The target was a bacterial transcription factor zinc-finger domain-containing protein: MSAHLCPVCRYPELAEPPRTDAGPSYEVCPSCGFEFGVTDDDLGIPESEWRRRWLAEGARWQSSSPAPPGWDGAAQALG

The starting design was an 87-residue helical minibinder: SRRVDRLVEELEREILKRPGGEAVVAEVRRLVRHHRRKLAEVPPGDVAGRREQLRLFVMRLGRILRENFGERDLPAFFRILERIANA

Here is the predicted structure of the unmutated complex.
């Protein structure tokens, strides 16, 4: 059982690696909202651009599920 | 829906008839999980929202197929995709 780091926002608990030789995970990062295989492949938005936008908008938790207790997006992004 | 689920299973069976089809089916199944998650976020009674999610799902299935198969194989797959789109 592995947890994987989001390359956009550094959220540490993705269920799947974002991309392997077998293709994208199609997972939605709950922290930054990046949809692996969708935001990049369909919308053409690079990971770095999504990160820039997410930070500019306040690094806020994007999922409708609650953020973990004490979660701080700006601190997560710097770590 | 049950109809979309059955048609996706039919699509997977057709993909498995081709070399390398197992990896493509694995990607399709990951996209199905994504689709189900997005559908769960659509409010009850939001018919337009559900239709939009189906449209996006079909578009993404089409992208997977075009990325993995050539002109000889695509017509059979796209006949099934059309049935999914109209389900």
């Amino acid at each position: 059982m592995s947890a994987h780091l989001c390359p956009v926002c550094r959220y540490p608990e993705l269920a799947e690696p974002p991309r392997t030789d077998a293709g994208p995970s199609y997972e939605v990062c709950p922290s930054c909202g990046f949809e692996f295989g969708v935001t990049d492949d369909d919308l053409g938005i690079p990971e770095s651009e999504w990160r820039r936008r997410w930070l500019a908008e306040g690094a806020r938790w994007q999922s409708s599920s609650p953020a973990p207790p004490g979660w701080d997006g700006a601190a997560q992004a710097l770590g | 829906s049950r109809r979309v689920d059955r048609l996706v299973e039919e699509l997977e069976r057709e993909i498995l008839k081709r070399p390398g089809g197992e990896a493509v089916v694995a990607e399709v199944r990951r996209l199905v999980r994504h689709h189900r998650r997005k559908l769960a976020e659509v409010p009850p009674g939001d018919v337009a929202g559900r239709r939009e999610q189906l449209r996006l799902f079909v578009m993404r299935l089409g992208r997977i197929l075009r990325e993995n198969f050539g002109e000889r194989d695509l017509p059979a797959f796209f006949r099934i995709l059309e049935r999914i789109a109209n389900a």

The site combined a loop around target A22 to S25, a strand bearing the aromatic Y26, the nonpolar V38, and the acidic E16, E35, D41 and D42. The binder faced it with helices 2 and 3. Nothing here rests on binding measurements: every structure and every outcome was computed. Each candidate was made from, and compared with, the best design so far, called the baseline. Mutations always refer to the binder.

The first candidate placed two tyrosines in helix 2, R30Y and L31Y. R30 had hydrogen-bonded to the backbone of target A22 and P24 and rested against S25, while L31 lay against target Y26. The result was a poorer predicted binder, with no reliable placement on the target. Lost backbone bonds or crowding by the rings could have been responsible.

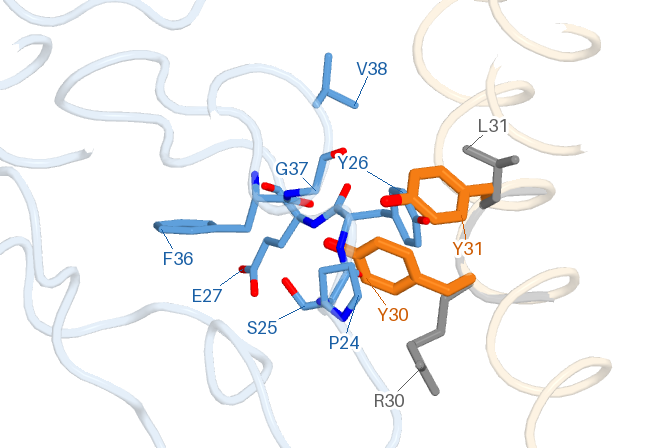
R30Y and L31Y are laid onto the earlier pose near target P24, S25 and Y26, with old side chains gray, new ones orange and target residues blue. Dashes in these pictures mark polar contacts in a single prediction; only those that persist from model to model count as bonds in the text.

Next, R30F replaced the same loop-binding arginine, alongside I64L in helix 3, where isoleucine had grazed target Y26. The pair was predicted to be harmful, and the modelled complex was uncertain. A phenylalanine side chain cannot donate hydrogen bonds, which may have mattered, although the effect of I64L could not be separated.

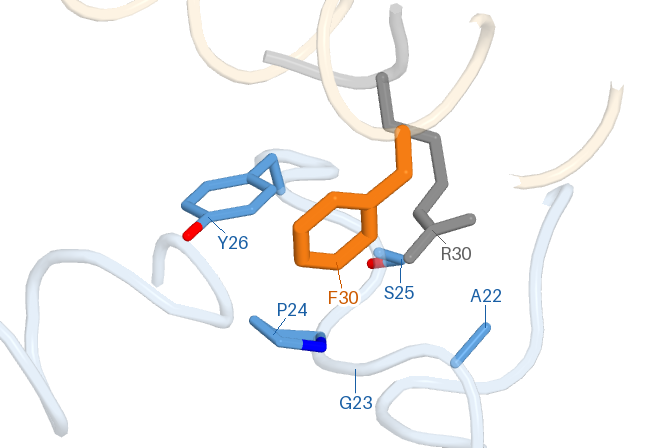
R30F is shown beside the target stretch from A22 to Y26.

R33E and R60K altered two charged contacts. R33 had formed a salt bridge with target E16, and R60 had paired with target D42 while touching V38. This candidate was a poorer predicted binder and lacked a dependable pose. Glutamate might have repelled target E16, or the shorter lysine might have reached target D42 less easily.

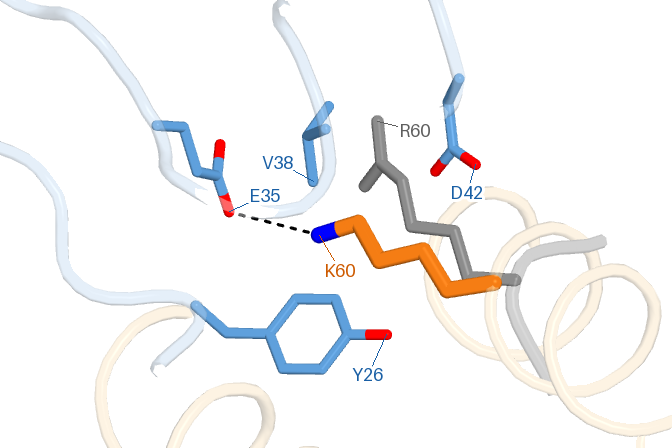
R60K is shown with target Y26, E35, V38 and D42.

H34R came with N86A. In helix 2, H34 had sat against target Y26 and V38 and hydrogen-bonded to E35, whereas N86 in helix 4 had no consistent partner. Together they were predicted to be harmful. No trustworthy pose emerged, but a long, flexible arginine may have fitted badly where a compact ring had been.

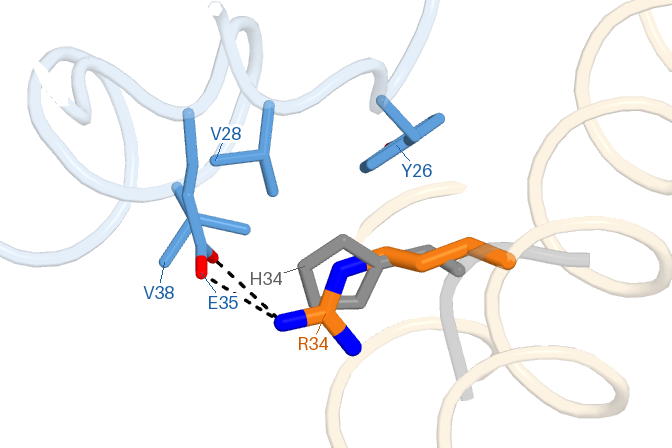
H34R is shown among target Y26, V28, E35 and V38.

H34Y changed that histidine again, now with R63K in helix 3. R63 had leaned on target D41, bonded to its backbone and formed a salt bridge with D42. This was a far better predicted binder and became the baseline. Y34 kept the hydrogen bond to target E35 and nestled among Y26, V28, E35 and V38, while K63 retained only the salt bridge. The larger ring's broader contact was a plausible reason, though neither mutation was tested alone.

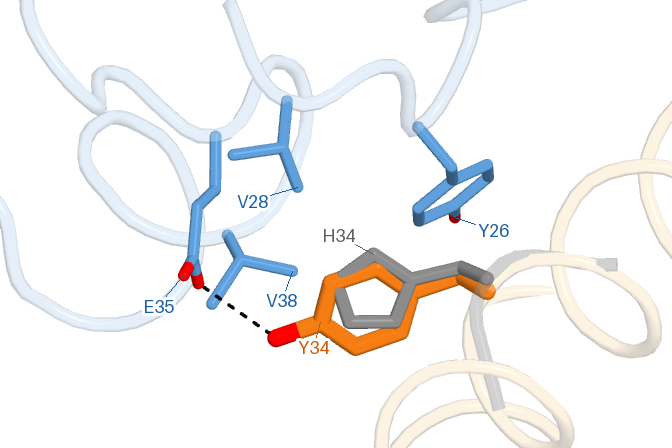
H34Y is shown with target Y26, V28, E35 and V38.

Y34R and K63H then replaced both new residues, the ring bonded to target E35 and the lysine paired with target D42. They were predicted to be very harmful, leaving the binding geometry unresolved. Arginine again removed a ring from position 34, and histidine, being mostly neutral, would probably pair weakly with an aspartate.

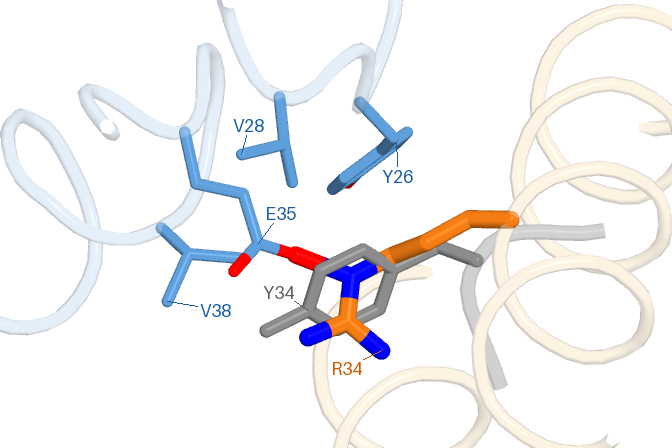
Y34R is shown facing target Y26, V28, E35 and V38.

The following candidate carried E27H and R37I in helix 2. Binder E27 had touched and hydrogen-bonded to target Y26, and R37 had contacted target V28. These mutations were predicted to be harmless but brought no clear gain, so the baseline stayed. H27 preserved the interactions with target Y26 and added P24, while I37 had no lasting contact. A gain and a loss may have cancelled, or both may have mattered little.

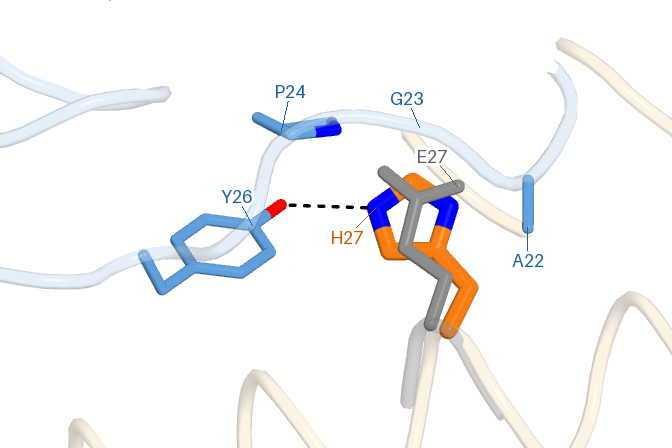
E27H is shown near target A22, G23, P24 and Y26.

E27V was combined with Y34H, exchanging the glutamate bonded to target Y26 and the tyrosine lying among target Y26, V28, E35 and V38. A better predicted binder resulted, and both mutations were carried forward. V27 settled against target A22 and G23, and H34 still touched target Y26 and bonded to E35. Nearby, R30 gave up its backbone bonds to target A22 and P24 and took over the salt bridge to target E16 from R33, while R37 gained a bond to the backbone of target Y26. A small nonpolar side chain probably suited the alanine and glycine of the loop, though the benefit could have come from the wider rearrangement.

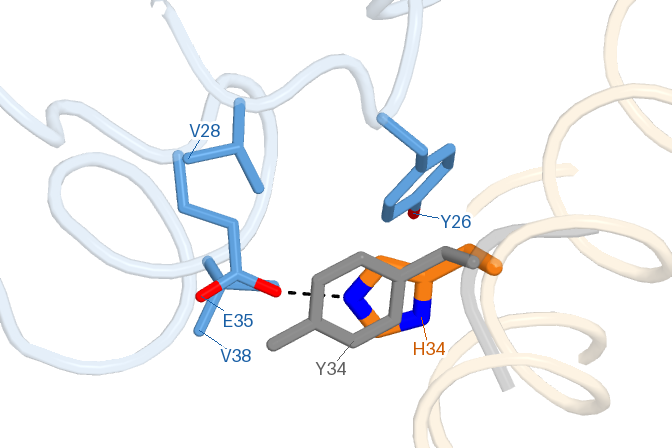
Y34H is shown alongside target Y26, V28, E35 and V38.

Then came R33L and K63R. By now R33 only brushed target E16, and K63 held its salt bridge to target D42. The combination was predicted to be helpful and became the baseline. L33 made no persistent contact, whereas R63 kept the bridge, lay against target D41 and bonded to the backbone of target G37. Arginine's branched, charged tip can engage several partners at once, a likely advantage over lysine here. The contacts did not reveal any contribution from L33.

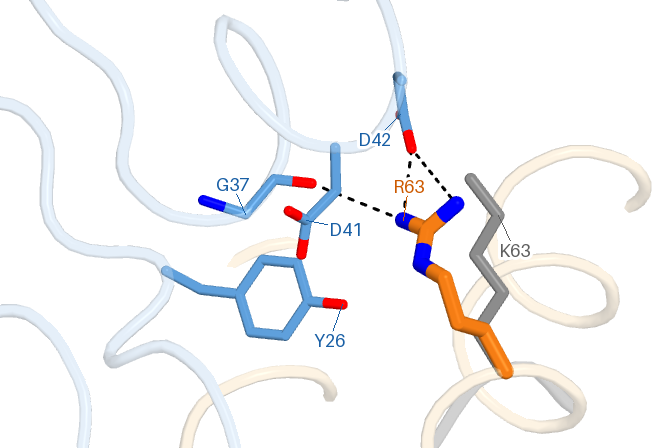
K63R is shown with target Y26, G37, D41 and D42.

L31I and I64L each swapped a side chain for its isomer. L31 had rested on target Y26, and I64 had lightly touched target A22 and Y26. This made a poorer predicted binder. I31 still met target Y26, L64 only skimmed target A22, and R63 gained a hydrogen bond to target Y26. However, the salt bridges from R30 to target E16 and from K38 to target E35 disappeared. Altered branching may have shifted the helices enough to separate those charges.

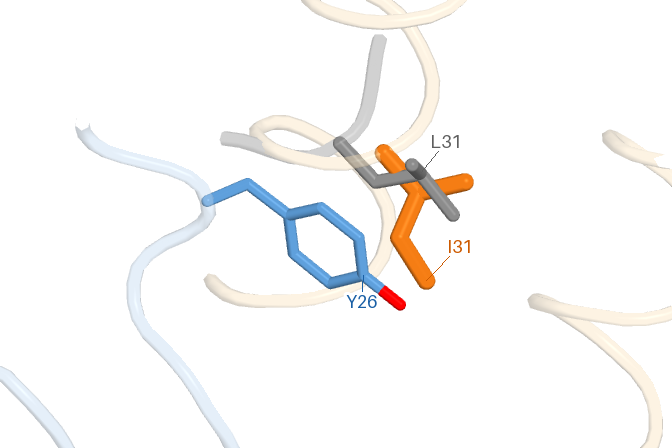
L31I is shown next to target Y26.

R30L was tried with L31I, again changing the leucine on target Y26. R30 had lain along target E16 and S25, pairing with the acid and bonding to the serine's backbone. The candidate was a far poorer predicted binder. Both new side chains kept their neighbours, but L30 could make neither polar interaction. As before, R63 gained a bond to target Y26 and K38 lost its bridge. Since this and the previous candidate shared L31I, the steeper decline suggested that R30 supplied more than bulk.

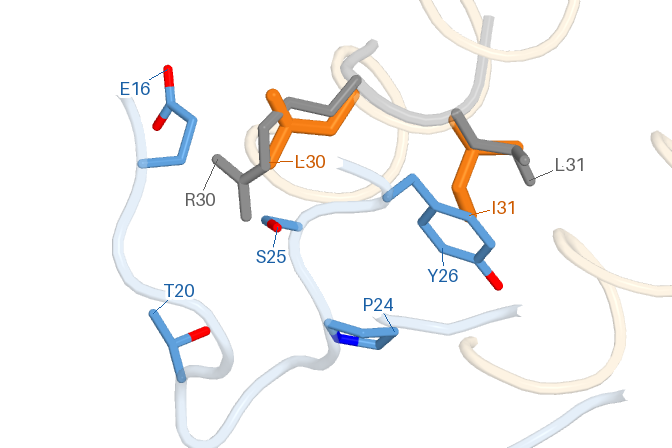
R30L and L31I are shown with target E16, S25 and Y26.

In helix 3, R60T and N68F replaced an arginine that touched target Y26 and paired with D42, and an asparagine that contacted target A22 and bonded to its backbone. They were predicted to be strongly harmful, and no credible complex was obtained. Threonine is short and uncharged, and phenylalanine lacks asparagine's amide, so two polar anchors may have gone together.

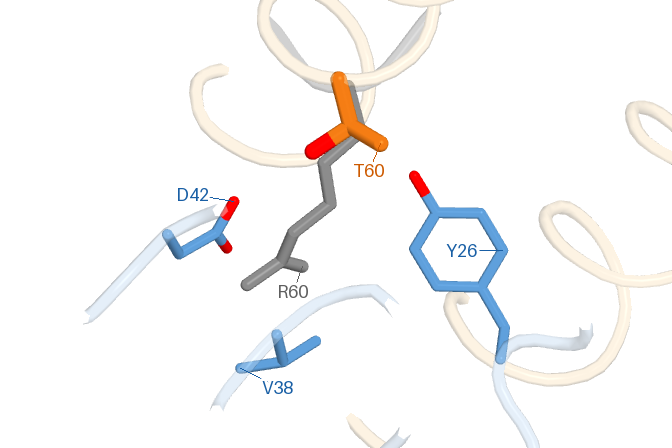
R60T is laid onto the earlier pose near target Y26, V38 and D42.

V27A shortened the valine lying on target A22 and G23, while A76V enlarged a helix 4 residue with no regular target contact. The outcome was a poorer predicted binder. A27 reached only target A22, V76 still had no steady partner, and R30 lost its salt bridge to target E16. Alanine may have been too small to seat helix 2 against the loop, though an effect of V76 on the fold remained possible.

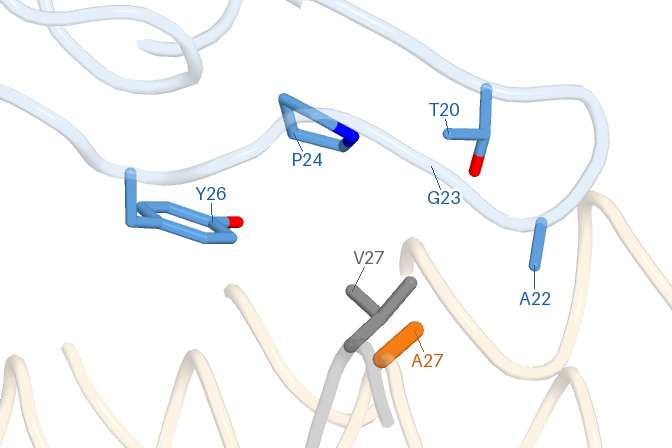
V27A is shown beside target A22, G23 and P24.

L31P and R37Q changed two partners of target Y26: L31 had pressed against it, and R37 had bonded to its backbone. This pair was predicted to be very harmful, and the binder could not be placed with confidence. Proline tends to disrupt a helix, and glutamine has less reach than arginine, so either could have contributed.

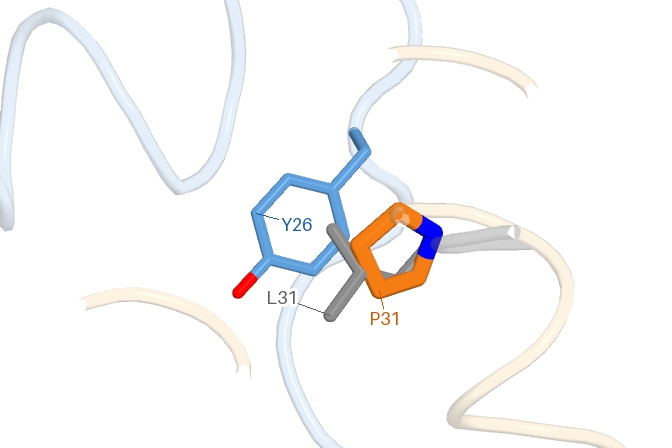
L31P is shown with target Y26.

V24Y and R60H introduced rings in helices 2 and 3. V24 had made glancing contact with target A22, and R60 had spanned target Y26 and D42. The candidate was a much poorer predicted binder, without a well-defined pose. Histidine probably lacked the charge and length for the salt bridge, and tyrosine may have crowded the loop.

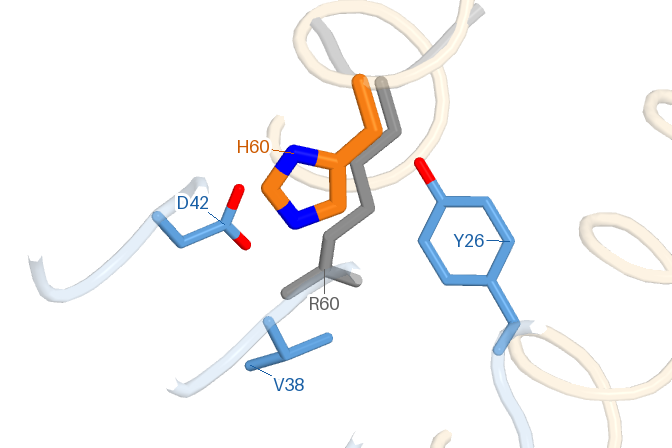
R60H is laid onto the earlier pose with target Y26, V38 and D42.

R63Y and N68R replaced the arginine engaging target G37, D41 and D42 and the asparagine bonded to target A22. They were predicted to be highly harmful. The new contacts could not be established, but tyrosine cannot supply a positive charge for target D42, and arginine may have been too long at position 68.

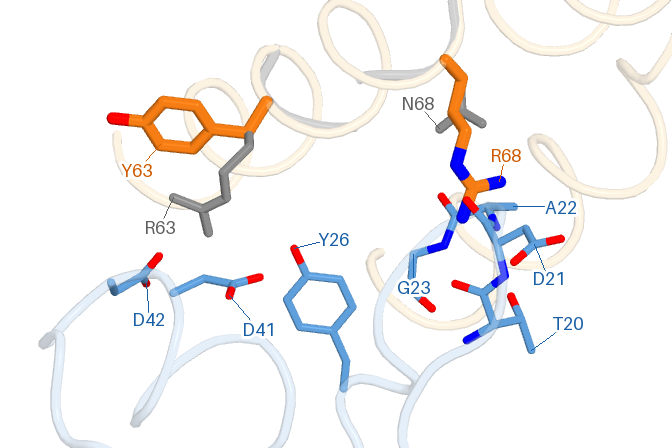
R63Y and N68R are laid onto the earlier pose near target A22, D41 and D42.

The best design overall was the baseline reached with R33L and K63R: SRRVDRLVEELEREILKRPGGEAVVAVVRRLVLHHRRKLAEVPPGDVAGRREQLRLFVMRLGRILRENFGERDLPAFFRILERIANA

It was a far better predicted binder than the start, with a confidently modelled interface. Positions 34 and 63 had returned to their original residues, leaving E27V and R33L as the only net mutations.

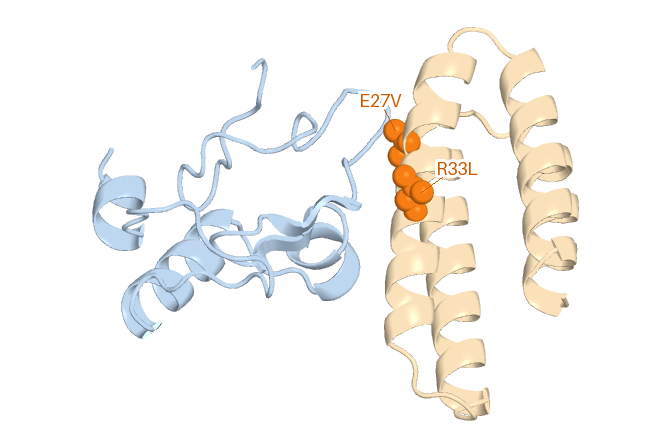
The final complex is shown with the target pale blue, the binder pale orange and side chains that differ from the start as orange spheres.

For this target, the predictions favored positive side chains facing the acids: binder R30 at target E16, K38 at target E35, and R60 and R63 at target D42. Around target Y26, they favored leucine at binder position 31 and a ring at 34, histidine or tyrosine, able to hydrogen-bond to target E35, with binder R37 adding a backbone bond. At the target's A22 and G23 loop, they favored a compact nonpolar valine at 27 and a hydrogen-bonding asparagine at 68. Position 33 needed no target contact. Because mutations came in pairs, the warnings are less certain for any single residue, but the predictions argued against removing the charge at 30, 60 or 63, putting arginine at 34, shrinking 27 to alanine, enlarging 68, or giving position 31 different branching, an aromatic ring or a proline.